# Reading a minibinder against an acidic, strand-edged surface on UPF0587 protein v1g245604-like

The surface covered here is a run of target strands with loops beside them. It mixes two characters: acidic side chains that carry negative charge, and a greasier patch with aromatic rings. The target is UPF0587 protein v1g245604-like, and the binder is a 65-residue minibinder that meets it mostly with its first helix, helped by the end of its chain. Every structure and outcome below is computed; nobody has measured binding here.

Target sequence: MVRLLLRMKADLENVESIEFPTEYTWNVDVTQMGGTEERKGVTFSAAEEFDIPNSRGTANLIIRFDGSKHSATINVEQVKGVTRPYTAADSGQFVPIVAFECRGMEPTKWTPTAGCIVKGSKTSFSDADLAEDWAEFDEAANASVGIYDVEFDFVVHKG

Starting binder sequence: QSVFSKFKTKKQKAFKRKLLRDFLFLKAQGASEEELKEFLRKALKAIGVDGSGEEHYQNVLKIVQ

Structure prediction before any mutation:
Amino acid sequence: MVRLLLRMKADLENVESIEFPTEYTWNVDVTQMGGTEERKGVTFSAAEEFDIPNSRGTANLIIRFDGSKHSATINVEQVKGVTRPYTAADSGQFVPIVAFECRGMEPTKWTPTAGCIVKGSKTSFSDADLAEDWAEFDEAANASVGIYDVEFDFVVHKG
Amino acid sequence: QSVFSKFKTKKQKAFKRKLLRDFLFLKAQGASEEELKEFLRKALKAIGVDGSGEEHYQNVLKIVQ
């Protein structure tokens, strides 16, 4: 078992926060631990749990790689005091936005999908897509809001 | 595909962000689709980027909304 932090970095214009709700669809590439297989573009959500075969546990993503006797799993987690929304003060910095508890596989690439919540000073935008740059007009503030140059990494969390 | 994916320098990125701000402001003030296309064509031409207003408009729509 390894717990990975997905960290995000972005340049913000007139954005107070970016939140990833429970139903957010994570899209990642994964590699098998102790093997050579990979899967690209696999999707899962904290809101969807599946029973692990021959186990009392559940996971948000379950993959059985060829020749493995146990299923590989990912569970989406929030880590108190560590993972949090991305805020205006964080602009240009890497921040852990979510954790993945990984067994038998690990994520290597994140592809953002639509569904995050962007809060400007006076307007919230639901269903924002950060796969590329994102911009909207906040009419109540009479100003644009923008999220630019999104980067990510994965860091092992020891805790 | 998008011309904006080729904007790599700090100066080019700043231009893109200002272009998007001005586009969104004009749209909010009631500019027509044709006016927005012409705005984009002129602004990008001024920095040496050739292309139709329609092509540029479609590229901007991938970022806004």

On the target, Asp11, Glu13, Trp134, Ala135, Glu136, Phe137, Ser144 and Tyr148 lie in strands, while Glu132, Asp133 and Asp149 lie in loops. In the starting binder, helix 1 supplies Lys13, Lys16, Arg17 and Arg21, which form salt bridges with Asp149, Asp133, Asp11 plus Asp149, and Glu13, respectively. Further along that helix, Leu24 covers Ala135, Glu136 and Phe137, and Phe25 and Ala28 rest on Phe137. Near the chain's end, Ile63 sits against Asp133 and Trp134 and shares a backbone hydrogen bond with Ala135, and the backbone of Gln65 hydrogen-bonds to Glu136.

Each step changes the parent sequence, meaning the best design so far.

## Step 1: L24R + Q65M

The interface with the target after L24R + Q65M is plausibly much less stable, so the parent sequence stays. Leu24 of the binder covers target Ala135, Glu136 and Phe137, and Gln65 adds its backbone hydrogen bond to Glu136. With both changed, the model no longer settles on a reliable placement. A likely factor is the long, charged arginine replacing a nonpolar side chain beside Phe137, though the pair is not separated.

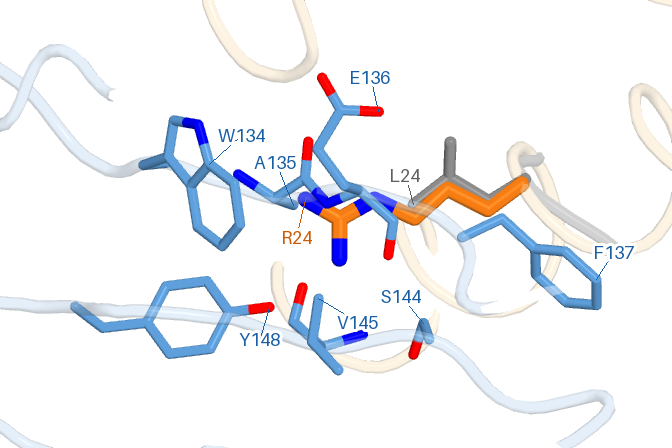
Close-up of L24R laid onto the parent's pose, with the old side chain gray, the new one orange, and target Trp134, Ala135, Glu136, Phe137, Ser144, Val145 and Tyr148 blue. Only one of the repeated predictions is pictured each time, with dashes for its possible hydrogen bonds; some don't hold up in repeat predictions, and the text doesn't count them.

## Step 2: K16M + R17K

If the binder is given K16M + R17K, it will likely bind the target much worse; the parent is kept. Lys16 pairs with target Asp133, and Arg17 pairs with Asp11 and Asp149 while lying against Tyr148. Afterwards no dependable pose remains. Methionine has no charge to offer Asp133, which probably hurts. Lysine at 17 keeps its positive charge, so its share of the loss is unclear.

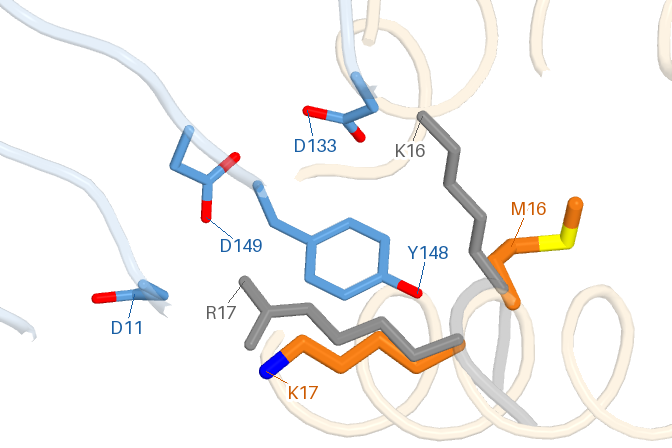
Close-up of R17K and K16M laid onto the parent's pose, with target Asp11, Asp133, Tyr148 and Asp149.

## Step 3: K16L + R17L + L24I

For K16L + R17L + L24I, the predicted outcome is a large loss of affinity, and the parent sequence is unchanged. Two binder residues that pair with target acids become nonpolar, and Leu24, over Ala135, Glu136 and Phe137, becomes its branched isomer. The modelled complex loses its defined placement. Removing two positive charges opposite Asp11, Asp133 and Asp149 is the likelier cause; isoleucine at 24 is not tested alone.

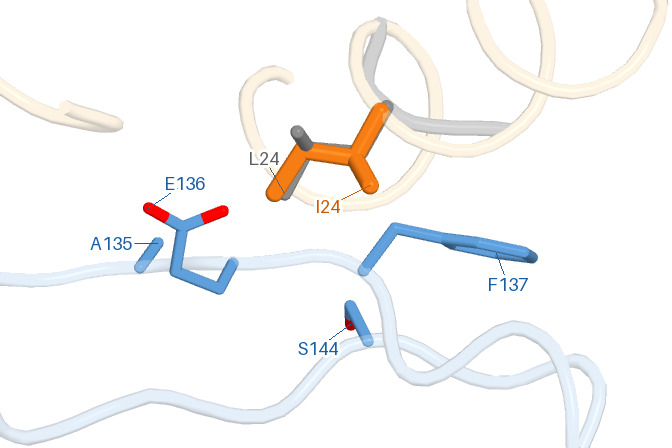
Close-up of L24I laid onto the parent's pose, with target Ala135, Glu136, Phe137 and Ser144.

## Step 4: K10P + L20I + R41K

Where K10P + L20I + R41K is made, this binder's predicted affinity climbs, and all three changes are carried forward. Binder residues 10, in helix 1, and 41, in helix 2, have no steady contact with the target before or after. Residue 20, in helix 1, goes from grazing target Tyr148 as leucine to resting firmly on it as isoleucine, a plausible nonpolar match for an aromatic ring.

The salt bridges also shift: Lys16 gains one with Asp149, while Lys13 and Arg17 lose theirs to that residue. The backbone hydrogen bond from Gln65 to Glu136 disappears. The gain belongs to the set, not to any one member.

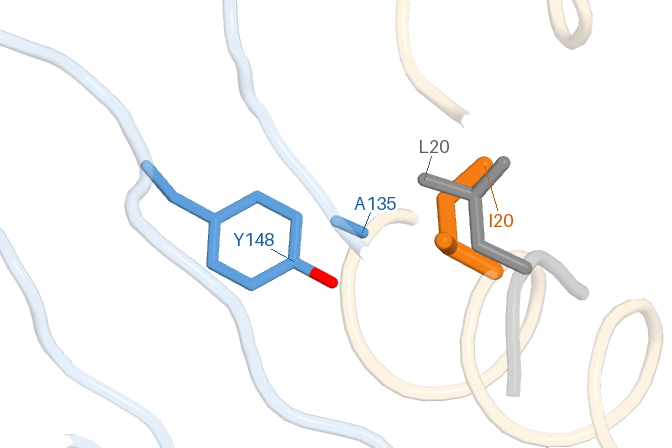
Close-up of L20I, with target Ala135 and Tyr148.

## Step 5: F25L + K42N

A change is made to the binder: F25L + K42N. The predicted outcome for binding is an improvement, and both changes join the parent sequence. Residue 25, on helix 1, touches target Phe137 only lightly, as phenylalanine or as leucine. Residue 42, on helix 2, has no steady contact either way. Elsewhere, Gln65 now sits against Glu136. These small differences do not clearly explain the gain, and neither change is isolated.

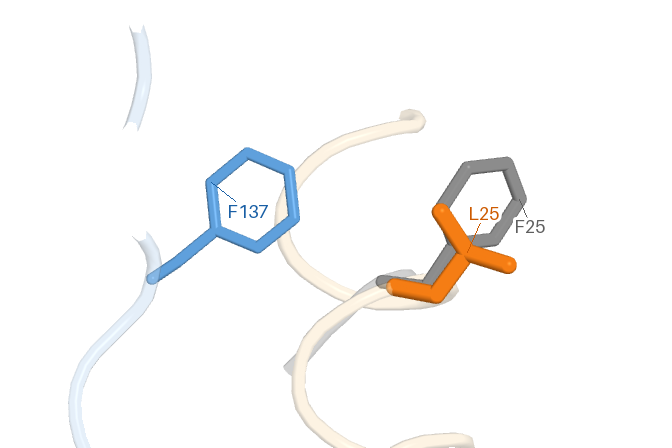
Close-up of F25L, with target Phe137.

## Step 6: F7M + D22E + E38A

The interface with the target after F7M + D22E + E38A is plausibly about as stable as before, so the parent is retained. Binder residue 7 lies in a loop and has no steady target contact as phenylalanine; as methionine it brushes Asp149. Residues 22 and 38, on helices 1 and 2, are away from the target in both versions. With so little altered at the interface, a flat prediction is unsurprising.

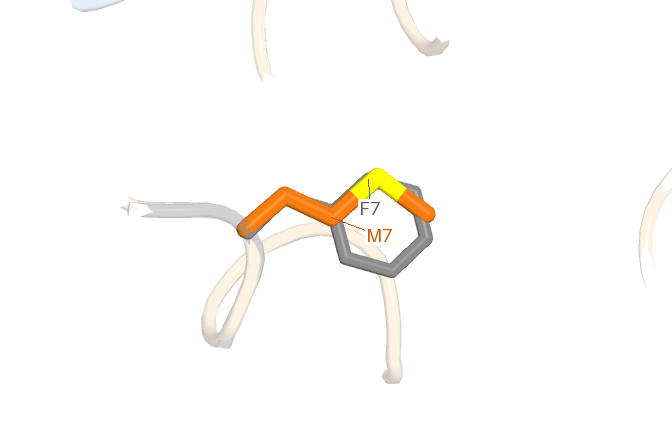
Close-up of F7M, with no target residue close enough to be drawn.

## Step 7: R17N + L24R

If the binder is given R17N + L24R, it will likely bind the target far worse, and the parent sequence stands. Arg17 pairs with target Asp11 and lies on Tyr148; Leu24 now covers Ser144 as well as Ala135, Glu136 and Phe137. The changed binder has no trustworthy placement. Asparagine is neutral and shorter, so it probably serves Asp11 poorly, while arginine puts a charge among the contacts of Leu24. The two effects remain entangled.

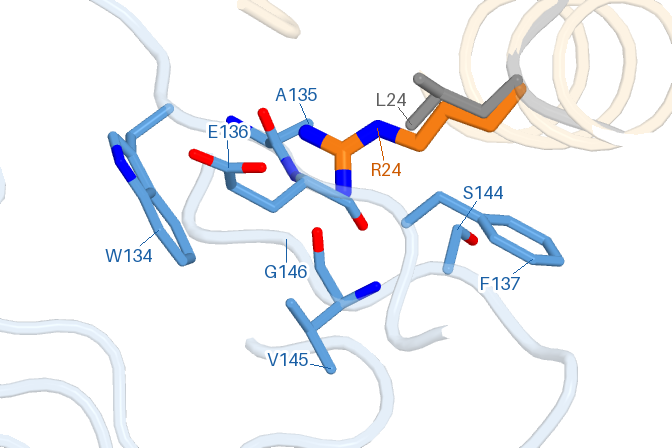
Close-up of L24R laid onto the parent's pose, with target Trp134, Ala135, Glu136, Phe137, Ser144, Val145 and Gly146.

## Step 8: I63D + V64I

For I63D + V64I, the predicted outcome is a severe loss of affinity, and neither change is kept. Ile63, on helix 3, rests on target Asp133 and Trp134 and shares a backbone hydrogen bond with Ala135. Val64 merely grazes Ala135. After the changes the pose cannot be relied on. Aspartate at 63 would put a negative charge near Asp133, a likely source of repulsion.

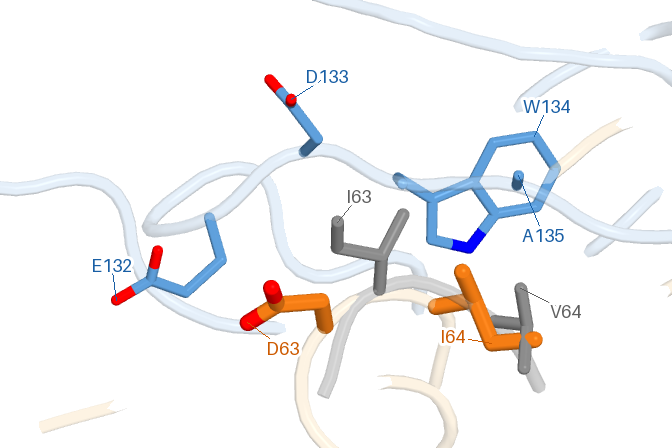
Close-up of I63D and V64I, with target Glu132, Asp133, Trp134 and Ala135.

## Step 9: K13V + A28S + I63T

Where K13V + A28S + I63T is made, this binder's predicted affinity slips badly, so the parent remains. Ser28 still lies on target Phe137, and Thr63 keeps both its neighbors and its backbone hydrogen bond to Ala135. Val13, however, only grazes Asp149, where Lys13 had sat closely. Losing that positive charge beside an acid may contribute.

Other contacts move too. Lys16 loses its salt bridge with Asp149 as Arg17 gains one there, and Ile20 and Leu24 lose contact with Tyr148 and Ser144.

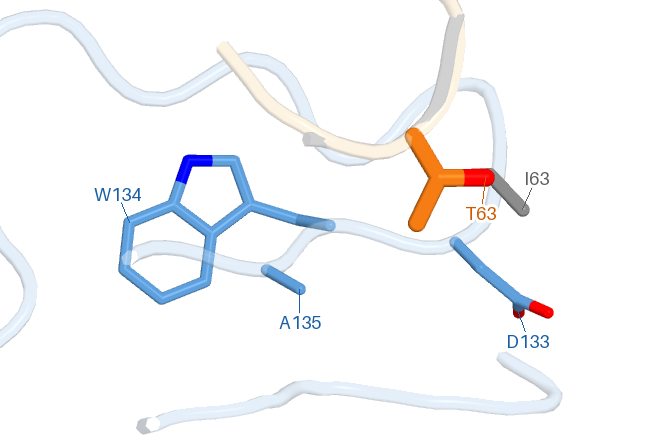
Close-up of I63T, with target Asp133, Trp134 and Ala135.

## Step 10: D22E + K27R

A change is made to the binder: D22E + K27R. The predicted outcome is an improvement, and both changes enter the parent sequence. Residues 22 and 27 are on helix 1, yet neither has steady contact with the target before or after. Each swap preserves the sign of the charge. The contacts give no reason for the gain, and D22E had also been part of the flat result in step 6.

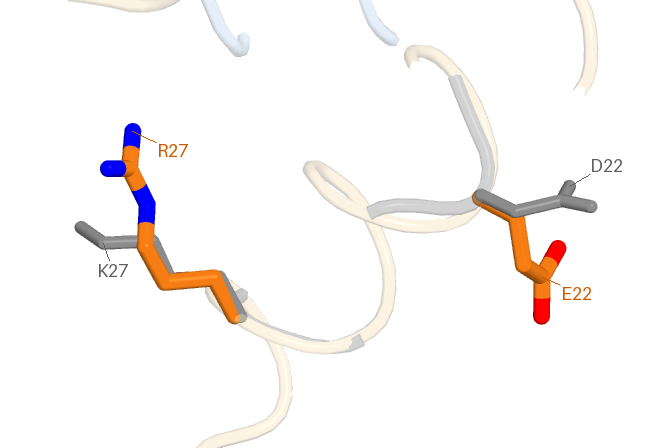
Close-up of D22E and K27R, with no target residue close enough to be drawn.

## Step 11: S5A + K62R

The interface with the target after S5A + K62R is plausibly less stable, and the parent is kept. Binder residue 5, in a loop, has no steady contact in either form. Residue 62, on helix 3, just grazes target Glu132 and Asp133 as lysine and as arginine. Arg17 even gains closer contact with Asp11 and a salt bridge with Asp149, so the contacts do not explain the decline.

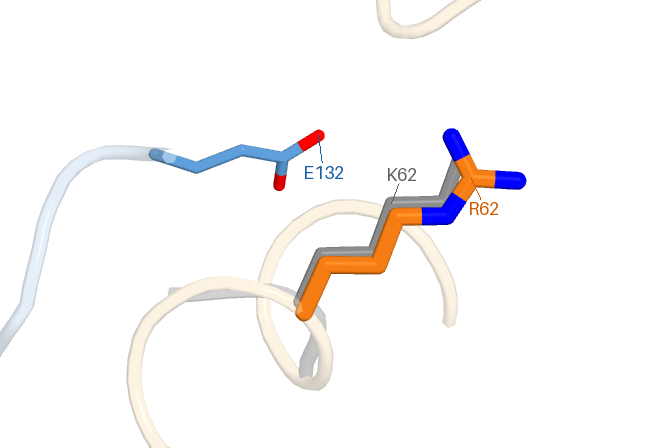
Close-up of K62R, with target Glu132.

## Step 12: A43S + K45A + K62R

If the binder is given A43S + K45A + K62R, it will likely bind the target worse; the parent sequence is unchanged. Residues 43 and 45, on helix 2, do not steadily meet the target. This time Arg62 forms a salt bridge with target Glu132, where Lys62 only grazed it. An added charge pair is evidently not enough to lift this prediction, and the source of the loss stays open.

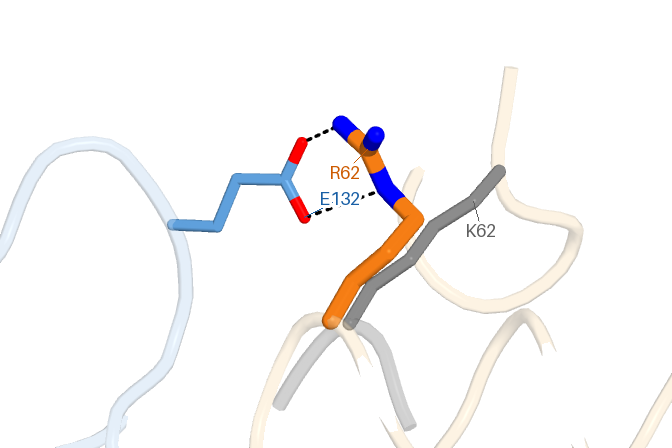
Close-up of K62R, with target Glu132.

## Step 13: K13D + L24E + Q65I

For K13D + L24E + Q65I, the predicted outcome is a drastic loss of affinity, and the parent stays. Lys13 lies on target Asp149, Leu24 covers Ala135, Glu136, Phe137 and Ser144, and Gln65 touches Trp134 and Glu136 while sharing a backbone hydrogen bond with Ala135. The binder now adopts a different pose, in which all three positions lose steady contact. Two new negative charges facing an acidic surface are a probable cause.

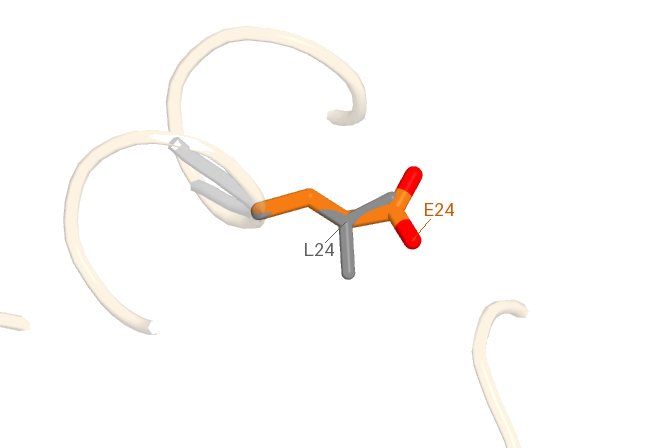
Close-up of L24E, with the old binder laid onto the new pose and no target residue close enough to be drawn.

## Step 14: S2T + G53A

Where S2T + G53A is made, this binder's predicted affinity is roughly preserved, and the parent sequence is retained. Residue 2 is in a loop and residue 53 in helix 3; neither steadily touches the target in either version. Small swaps away from the interface fit a neutral prediction.

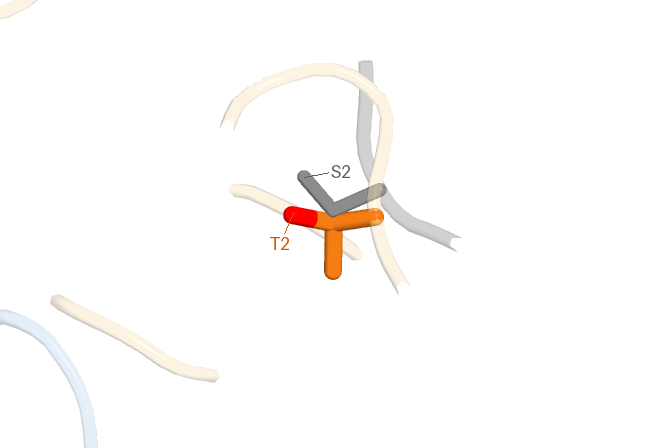
Close-up of S2T, with no target residue close enough to be drawn.

## Step 15: L25I + Q65L

A change is made to the binder: L25I + Q65L. The predicted outcome for binding is a decline, so both are dropped. Leu25 rests on target Phe137, but Ile25 only skims it. Gln65 loses its contact with Trp134 and its backbone hydrogen bond to Ala135; Leu65 just grazes Glu136. Weaker contact at both sites plausibly accounts for the loss, without showing which matters more.

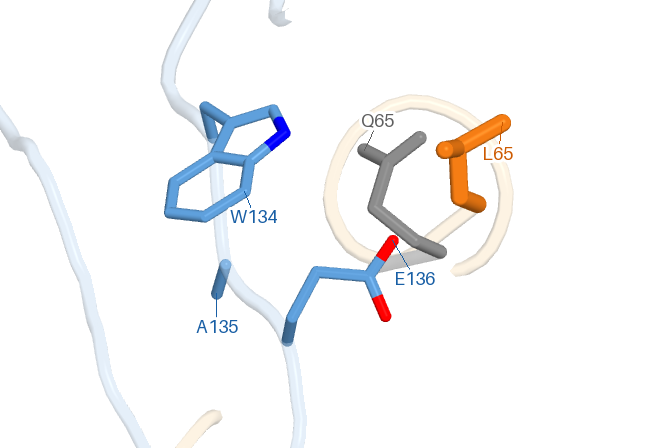
Close-up of Q65L, with target Trp134, Ala135 and Glu136.

## Step 16: R21M + L24R + Q65N

The interface with the target after R21M + L24R + Q65N is plausibly far less stable, and the parent sequence stands. Arg21 forms a salt bridge with target Glu13, which uncharged methionine cannot replace. Leu24 and Gln65 hold the strand contacts described in step 13. With all three changed, no convincing placement emerges, and the blame cannot be divided.

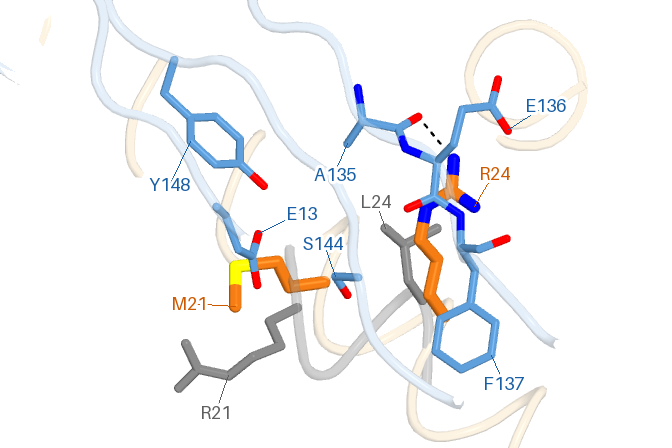
Close-up of L24R and R21M, with target Glu13, Ala135, Glu136, Phe137, Ser144 and Tyr148.

## The resulting binder

The best design is the parent sequence after step 10, carrying K10P + L20I + R41K + F25L + K42N + D22E + K27R. It is predicted to bind far better than the starting binder, through a confidently modelled interface.

Final binder sequence: QSVFSKFKTPKQKAFKRKLIREFLLLRAQGASEEELKEFLKNALKAIGVDGSGEEHYQNVLKIVQ

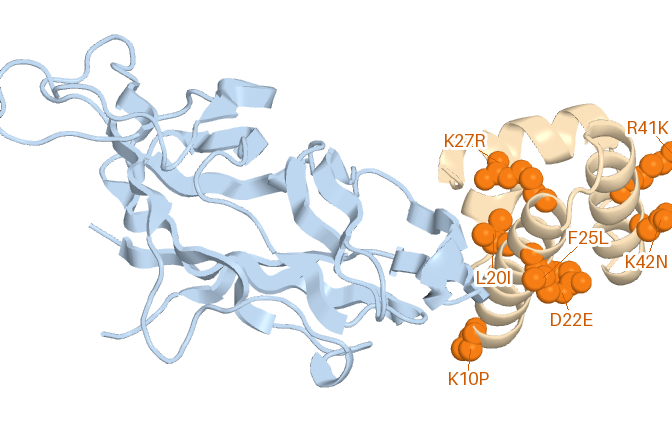
The whole final complex, with the target pale blue, the binder pale orange, and side chains that differ from the start shown as orange spheres.

## What this target wants from a binder

The predictions favor positive side chains along one stretch of helix 1. Lys13 lies by Asp149, Lys16 pairs with Asp133 and Asp149, Arg17 with Asp11, and Arg21 with Glu13. Every set that removes a charge at these positions is predicted to do much worse, although always alongside other changes. Lysine at 17 fails only in company with K16M, so it remains an open case.

Next to the charges, the predictions favor nonpolar side chains: isoleucine at 20 against Tyr148, leucine at 24 over the Ala135 to Phe137 strand and Ser144, and leucine at 25 on Phe137. Arginine or glutamate at 24 appears only in sets that fare far worse. Isoleucine at 24 is unresolved.

At the chain's end, Ile63 and Gln65 meet Trp134 and its neighbors and share backbone hydrogen bonds with Ala135. Aspartate at 63 is best avoided; threonine there keeps the contacts, though its set does poorly. No replacement at 65 appears in a set that helps. Finally, an extra salt bridge is no guarantee, as K62R shows, and positions far from the target can accompany gains that contacts alone do not explain.